The target was a cellulase with this sequence: MPRAAALGLLLVATSASAYTGQTKVYGTQYAFNNNFNDANNNIQATFGSGSTPSLTISYNLPSGNLYGYPAICRGWHYTMNPAPDSYFPHQVSKIGSLRGTLAFTTKGSGQTGDFAYDLFFRTDASKGNPQLEVMIWGANNSYPLGTLTTANAITSGGVTYDLWEGDNSAAGYYVYTFIPHGSAGNSNALPAKGNVKVDVKAFLTKLQALRGGDGRYNSSLYLQVVEAGFEITGGMGTVSLTGSIAAK

The starting design was a minibinder of 91 residues: DEELKKFAEDIFRVFDREFEKLYEKYKELKEKGADPEEVRKALKIELLKLKRQVSRVIGEEGGEFDPKDIEKIFDAFNEMSKEYMEEVEKL

Structure prediction before any mutation:
């Protein structure tokens, strides 16, 4: 029989900002060591010195948790945006073009997770907690949230993607995930290198066509942020990320 | 304080409720004749998905709170996760 933990005595309230992950600004973008479940600061980051957003992380973590999502970002991560970007939040129907690149390398052992774009939406231009999430996965050895609803939902950049979806009940919003066909739950090692290039607008147009009738996603929503990074669920070694998010 | 306590209580209530739903679903499948090893494997996968959701909410929606307080919430989350995994292994 499952039970809830009783935590009242351990929670001494204080009021301060909790974002501890390091950022570095690259023009309108930023690299973000989003190590939100990493109390011992095991996920260490070095940011690239050039003009192209980049970071290299080093870690050694047991499998079985989500530890963080180091990423290259443009826009509002909840209420945080350290870069002087004025494009986001942006109404989807007004996006001219939105393209991402995420080049990565891995070196290590037992590394698990996914290289993914993460998109958060709200019903207006305010900043805050997301009301809907869309992810576009690249190389991975993980399960996306929810269930497969559409096989072969889109072919883009020579890769065919399935659509998975479900509620994030803890967050109270719905999640759509495009994932390369046949890759969900695989046990393969992550590639030593790769490049996840995404025409975000193409994916959002297809999502509207496939799922717009369910009353959740539509092009009147405001896209708050595009993040391109690596969801870390375990293993040891290094991961390097270099990328860009171009919007008009 | 009161906002932090409510944040933690709401998260853990959802975590416990969702795990209970998963556990009862898979327990029923086993009672109907599903292979116990396959049931445990599938439930482990679902628990890992749920843990990803909850840890994301603690870390991302907890950004307004003191990091030390969020660490305590993660400590409790990790203890609950361990207890749930032990329940799965016994199924």
């Amino acid at each position: 029989m499952p039970r809830a933990a009783a935590l009242g005595l351990l929670l001494v309230a204080t009021s301060a900002s909790a974002y501890t992950g390091q950022t570095k600004v690259y023009g309108t973008q930023y690299a973000f060591n989003n190590n939100f479940n990493d109390a011992n600061n095991n996920i260490q980051a070095t940011f690239g010195s050039g003009s192209t957003p980049s970071l290299t992380i080093s870690y050694n973590l047991p499998s079985g948790n989500l530890y963080g999502y180091p990423a290259i970002c443009r826009g509002w991560h909840y209420t945080m945006n350290p870069a002087p970007d004025s494009y986001f939040p942006h109404q989807v129907s007004k996006i001219g073009s939105l393209r991402g690149t995420l080049a990565f390398t891995t070196k290590g052992s037992g590394q698990t997770g996914d290289f993914a774009y993460d998109l958060f939406f709200r019903t207006d231009a305010s900043k805050g907690n997301p009301q809907l999430e869309v992810m576009i996965w690249g190389a991975n050895n993980s399960y996306p949230l929810g269930t497969l609803t559409t096989a072969n939902a889109i072919t883009s950049g020579g890769v065919t993607y399935d659509l998975w979806e479900g509620d994030n009940s803890a967050a109270g919003y719905y999640v759509y995930t495009f994932i390369p066909h046949g890759s969900a739950g695989n046990s393969n090692a992550l590639p030593a290198k790769g490049n996840v290039k995404v025409d975000v607008k193409a994916f959002l147009t297809k999502l509207q066509a496939l799922r717009g009738g369910d009353g959740r996603y539509n092009s009147s929503l405001y896209l708050q942020v595009v993040e391109a990074g690596f969801e870390i669920t375990g293993g040891m070694g290094t991961v390097s990320l270099t990328g860009s998010i171009a919007a008009k | 304080d009161e906002e932090l306590k409510k944040f933690a209580e709401d998260i853990f209530r959802v975590f416990d409720r969702e795990f209970e739903k998963l556990y009862e679903k898979y327990k029923e499948l086993k009672e109907k004749g599903a292979d116990p090893e396959e049931v445990r494997k599938a439930l482990k996968i679902e628990l890992l998905k749920l843990k990803r959701q909850v840890s994301r909410v603690i870390g991302e929606e907890g950004g307004e709170f003191d990091p030390k307080d969020i660490e305590k919430i993660f400590d409790a989350f990790n203890e609950m996760s361990k207890e749930y995994m032990e329940e799965v292994e016994k199924l």

The binder laid its second helix across a site formed by target strands and the loops around them. The strands supplied the acidic residues D118, E133 and E231, while the loops supplied aromatic side chains (Y19, F36, Y78, Y143) and polar ones (N34, N65, H77). The binder's first and third helices made further contacts on the flanks.

Every structure and outcome here reflects a computed view of the interface, and none was measured in a laboratory. Each variant was made from the best design so far, called the working design, and compared with it.

## Variant 1: S55Q

S55, on the binder's second helix, only grazed target residues F36, N37 and L66. Changing it to glutamine gave a better predicted binder, which became the working design.

Q55 lay against target N65 and formed hydrogen bonds with that residue and the backbone of L66. The longer side chain probably reached polar partners that serine could not. The pose also shifted, and binder R52 lost its salt bridges to target D114 and E231 and its hydrogen bond to the Y143 backbone, so the gain came despite losses nearby.

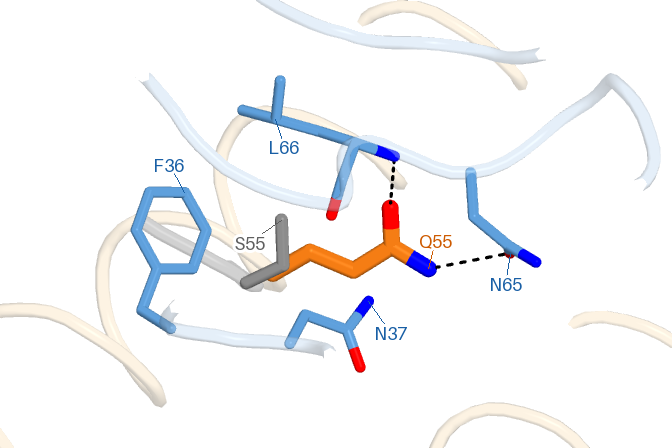
S55Q, with the old side chain in gray, the new one in orange, and target F36, N37, N65 and L66 in blue. Each close-up shows one of several predicted models, with close polar atoms joined by dashes; the description keeps to bonds found in a majority of the models.

## Variant 2: E71L

In the binder's third helix, E71 rested against target A39. With leucine in its place, the variant was level by the score, and the change was not kept.

L71 touched the same alanine, although the pose shifted. A more hydrophobic partner apparently added little to this small contact.

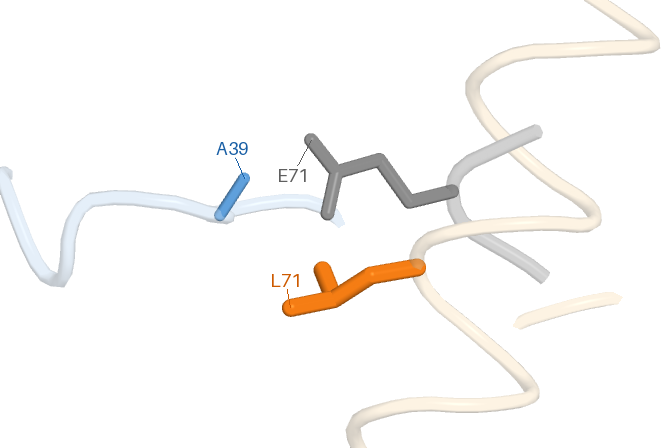
E71L beside target A39.

## Variant 3: R52H+G63Q

Binder R52 lay against target L66 and T233 and hydrogen-bonded to S142, while G63, at the end of the second helix, by now scarcely met target A18 and Y19. The double change was superior by the score and was carried forward alongside S55Q.

H52 kept the contacts with target L66 and T233, added N65, and hydrogen-bonded to the G64 backbone. Q63 settled against target Y19. Elsewhere, binder L48 gained contact with target G64, while binder R56 and E61 lost contact with target L66 and Y78, respectively. Histidine may have fitted the neighboring loop better than an arginine that had lost its salt bridges, and glutamine offered a surface that glycine lacked. Neither change was tested alone, so the credit belongs to the pair.

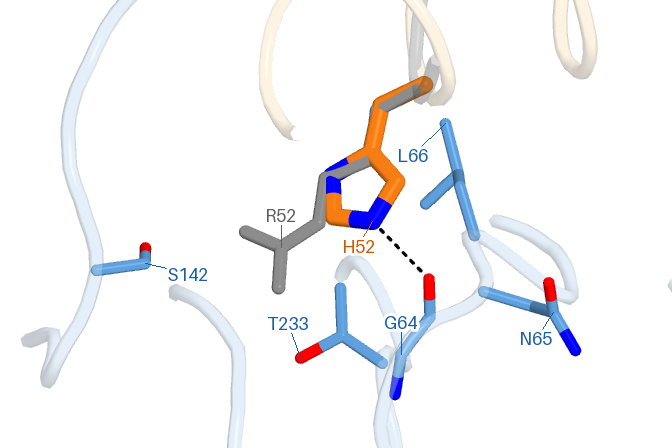
R52H among target G64, N65, L66, S142 and T233.

## Variant 4: Q53S

Binder Q53, which leaned on target L145 and N168, was shortened to serine. The result was neither a better nor a poorer predicted binder, and glutamine stayed.

S53 hardly reached either residue, while binder R56 gained a salt bridge to target E231. Either the glutamine's contacts mattered little or the added bridge offset their loss.

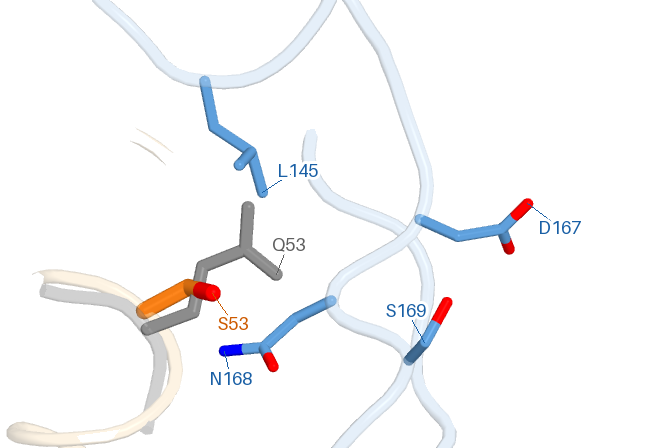
Q53S near target L145, D167, N168 and S169.

## Variant 5: E46D+R56K

Binder E46 had no consistent contact with the target, whereas R56 lay against target F36 and formed salt bridges with D118 and E133. By the score, these two changes made no real difference, and neither was adopted.

D46 likewise found no lasting partner, and K56 reproduced the arginine's contacts. This suggests that the acidic patch could be satisfied by a positive charge on either long side chain.

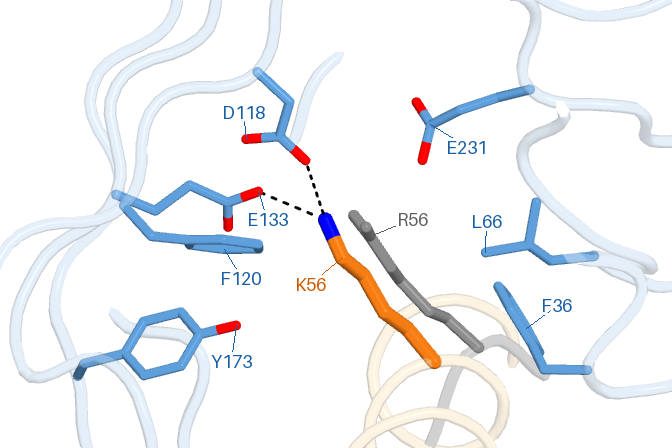
R56K with target residues including F36, D118, E133 and E231.

## Variant 6: E18Y+Q63V

E18, on the binder's first helix, touched target S169, and binder Q63 touched target Y19. Replacing them with tyrosine and valine produced a poorer predicted binder, so the working design stood.

Y18 kept the contact with S169 and added a hydrogen bond to it, but V63 had no stable contact. The pose shifted, bringing binder E9, E20 and K68 against target L7, M1 and A16, respectively. The short, branched valine may have been unable to reach Y19, and it is also less favorable in a helix than glutamine. A cost from the tyrosine cannot be excluded, however.

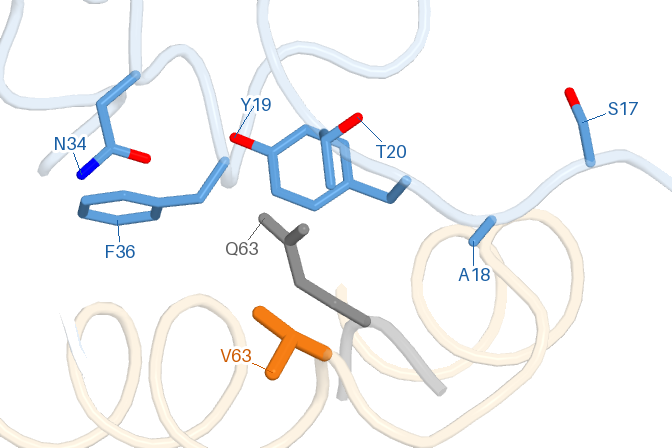
Q63V near target S17, A18, Y19, T20, N34 and F36.

## Variant 7: Q63W+E64N

Binder Q63 met target Y19, and the adjoining loop residue E64 shared a backbone-to-backbone hydrogen bond with target S17. The variant carrying tryptophan and asparagine roughly matched the working design by the score and was set aside.

W63 spread over target Y19, T20, G21, F32, N34, N35 and F36 and hydrogen-bonded to N34, while N64 made no persistent contact. Binder R56 regained target L66, and binder E61 lost target N129. There was evidently room for a large ring, but the broader contact brought no net gain, perhaps because the losses canceled it.

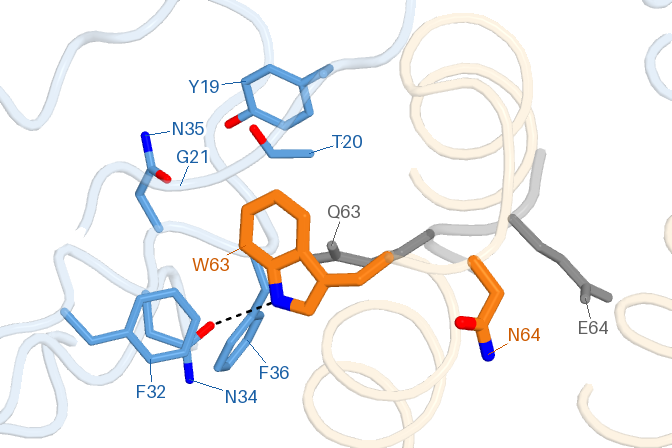
Q63W+E64N with target Y19, T20, G21, F32, N34, N35 and F36.

## Variant 8: K51V+G59V

Binder K51 hydrogen-bonded to target N65 and the G64 backbone, and binder G59 just brushed target F36. With valine at both positions, the variant was a far poorer predicted binder and was discarded.

No reliable pose emerged, so there were no new contacts to interpret. Valine could not have made the lysine's side-chain hydrogen bonds, and at position 59 it may have crowded F36 where glycine let the helix approach closely. Either change, or both, could have been responsible.

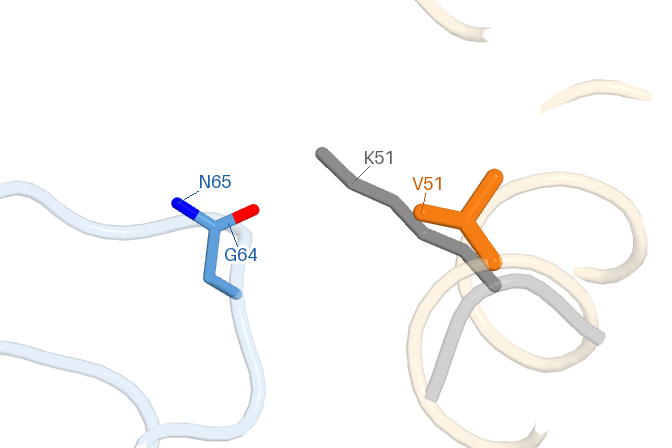
K51V, overlaid on the working design's pose, beside target G64 and N65.

## Variant 9: H52I

Binder H52 hydrogen-bonded to the backbone of target G64 and touched N65, L66 and T233. Isoleucine gave a comparable predicted binder, and histidine was retained.

I52 touched only L66, while binder R56 gained contact with target L66 and a salt bridge to E231. The histidine's hydrogen bond thus seemed dispensable, possibly because the gains at R56 made up for it.

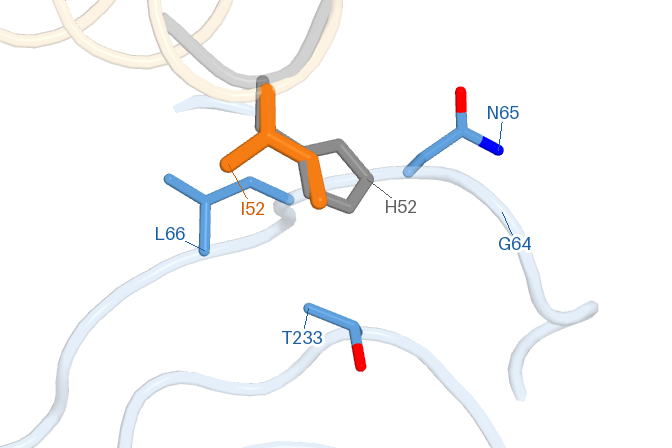
H52I among target G64, N65, L66 and T233.

## Variant 10: D66E

D66, in the loop after the binder's second helix, made only glancing contact with target S17. Lengthening it to glutamate left the design about even by the score, and the change was dropped.

E66 had no regular target partner, which suggests that this side chain contributed little. The salt bridge from binder R56 to target E231 appeared again without an accompanying benefit.

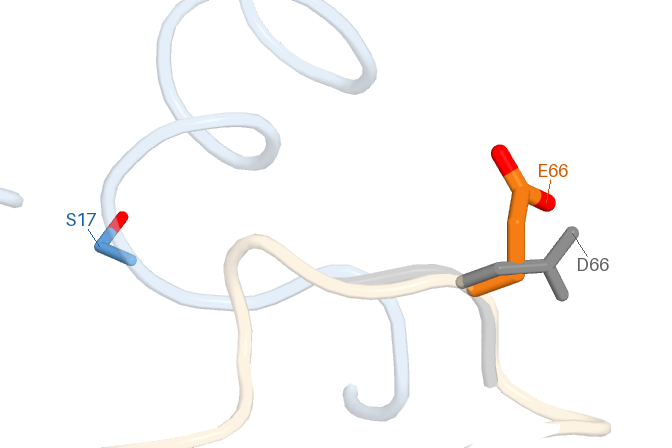
D66E beside target S17.

## Variant 11: F65W

In the same loop, binder F65 used its backbone to hydrogen-bond to target S17. The tryptophan variant was neither superior nor inferior by the score, so phenylalanine remained.

W65 held no steady contact, and binder R56 once more bridged to target E231. The larger ring apparently found no useful surface, and losing the backbone bond carried no evident net cost.

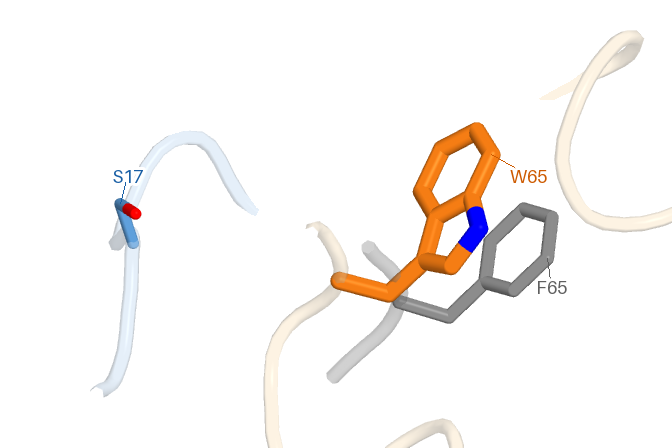
F65W beside target S17.

## Variant 12: Q63D

Binder Q63, resting on target Y19, was changed to aspartate. This variant was far inferior by the score and was not kept.

It could not be placed on the target with confidence, so any explanation is an inference. Glycine, glutamine, valine and tryptophan, all uncharged, had each allowed a pose. A short carboxylate may have been costly to strip of water beside target Y19 and F36, and it may also have been repelled by the binder's own E60 and E64.

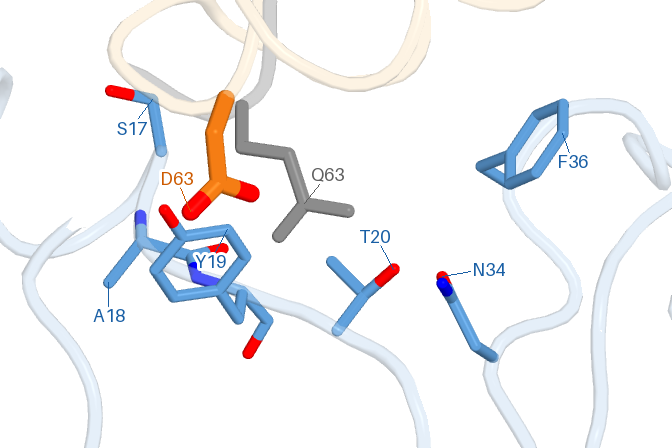
Q63D, overlaid on the working design's pose, near target S17, A18, Y19, T20, N34 and F36.

## Variant 13: R56K

Binder R56, which touched target F36 and paired with D118 and E133, was now changed to lysine on its own. Predicted binding was essentially unchanged, and arginine stayed.

K56 preserved those contacts even though the pose shifted. Together with variant 5, this suggested that arginine's particular shape was not required. No uncharged residue was tried here, so the need for the charge itself remained an inference.

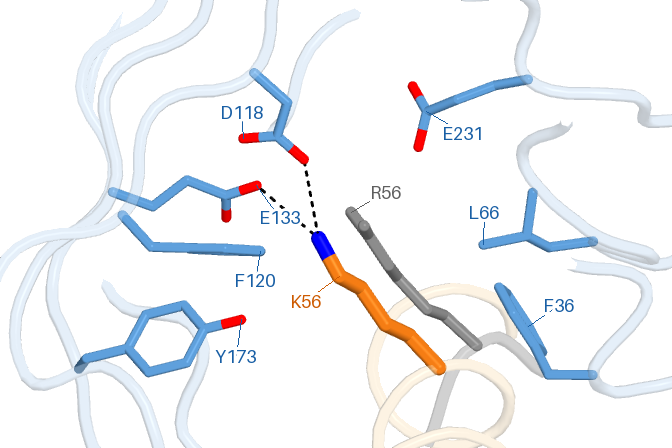
R56K with target F36, L66, D118, F120, E133, Y173 and E231.

## Variant 14: E61R

Near the end of the binder's second helix, E61 lay against target N129. Reversing its charge yielded a similar predicted binder, and the working design was left as it was.

R61 still touched N129 and also reached target A171, hydrogen-bonding to its backbone. The position seemed to accept either charge, and the contacts do not explain why the added bond brought no gain.

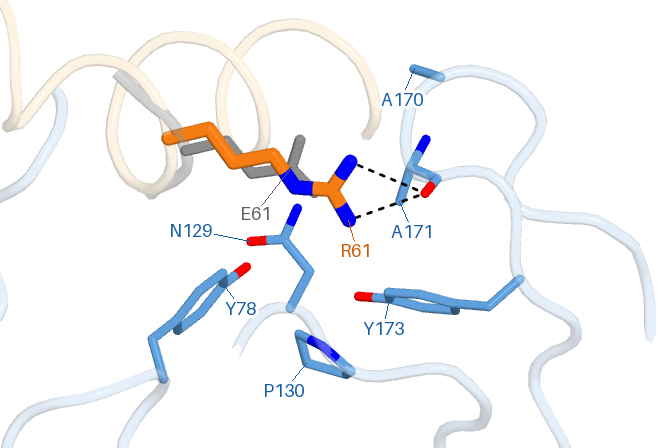
E61R near target Y78, N129, P130, A170, A171 and Y173.

## Variant 15: Q53F+E60H

Binder Q53 touched target L145 and N168, while binder E60 hydrogen-bonded to target N34 and H77 and lay against F36 and Y78. Introducing phenylalanine and histidine made a much poorer predicted binder, and the pair was rejected.

The prediction gave no trustworthy pose. Histidine may have failed to reproduce the glutamate's hydrogen bonds, or phenylalanine may have been too bulky for a position that had accepted the smaller serine. The two effects could not be separated.

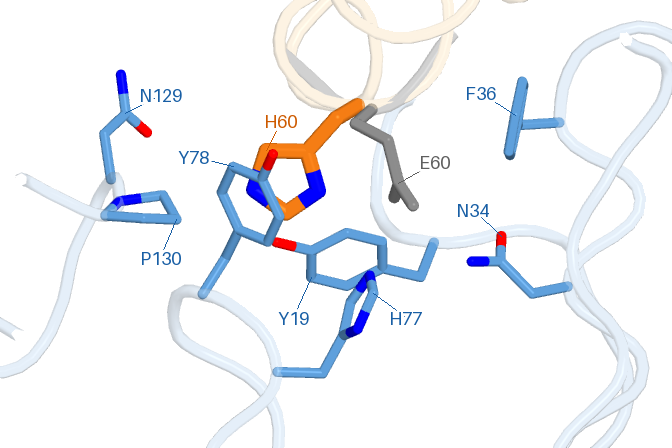
E60H, overlaid on the working design's pose, with target residues including N34, F36, H77 and Y78.

## The resulting design

The best design overall was variant 3, which carried S55Q+R52H+G63Q. It was a better predicted binder than the starting design, and its interface was modelled with confidence.

Its sequence was: DEELKKFAEDIFRVFDREFEKLYEKYKELKEKGADPEEVRKALKIELLKLKHQVQRVIGEEGQEFDPKDIEKIFDAFNEMSKEYMEEVEKL

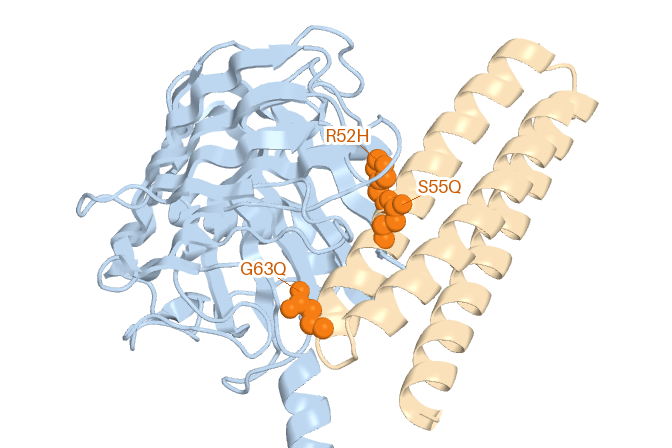
The whole final complex, with the target in pale blue, the binder in pale orange, and the side chains changed by R52H, S55Q and G63Q as orange spheres.

The predictions favor a binder whose second helix carries the interface. At position 56, they suit a long, positive side chain, arginine or lysine, facing target D118 and E133. At position 55, they favor glutamine over serine, probably because it reaches target N65 and the L66 backbone; this was the only improvement traced to a single change. Position 52 accepts histidine or isoleucine against target L66, and position 63 suits an uncharged side chain large enough to meet target Y19, such as glutamine or tryptophan. Binder I45, K49 and V57 also contact the target, although they were never varied.

The clearest thing to avoid is aspartate at binder position 63. The hydrogen-bonding K51 and E60 and the small G59 are best preserved, and phenylalanine at 53 and the E18Y+Q63V combination deserve caution, though all of that evidence came from paired changes. The substitutions tried at binder positions 61, 65, 66 and 71 made little difference, and added contacts alone did not ensure better predicted binding.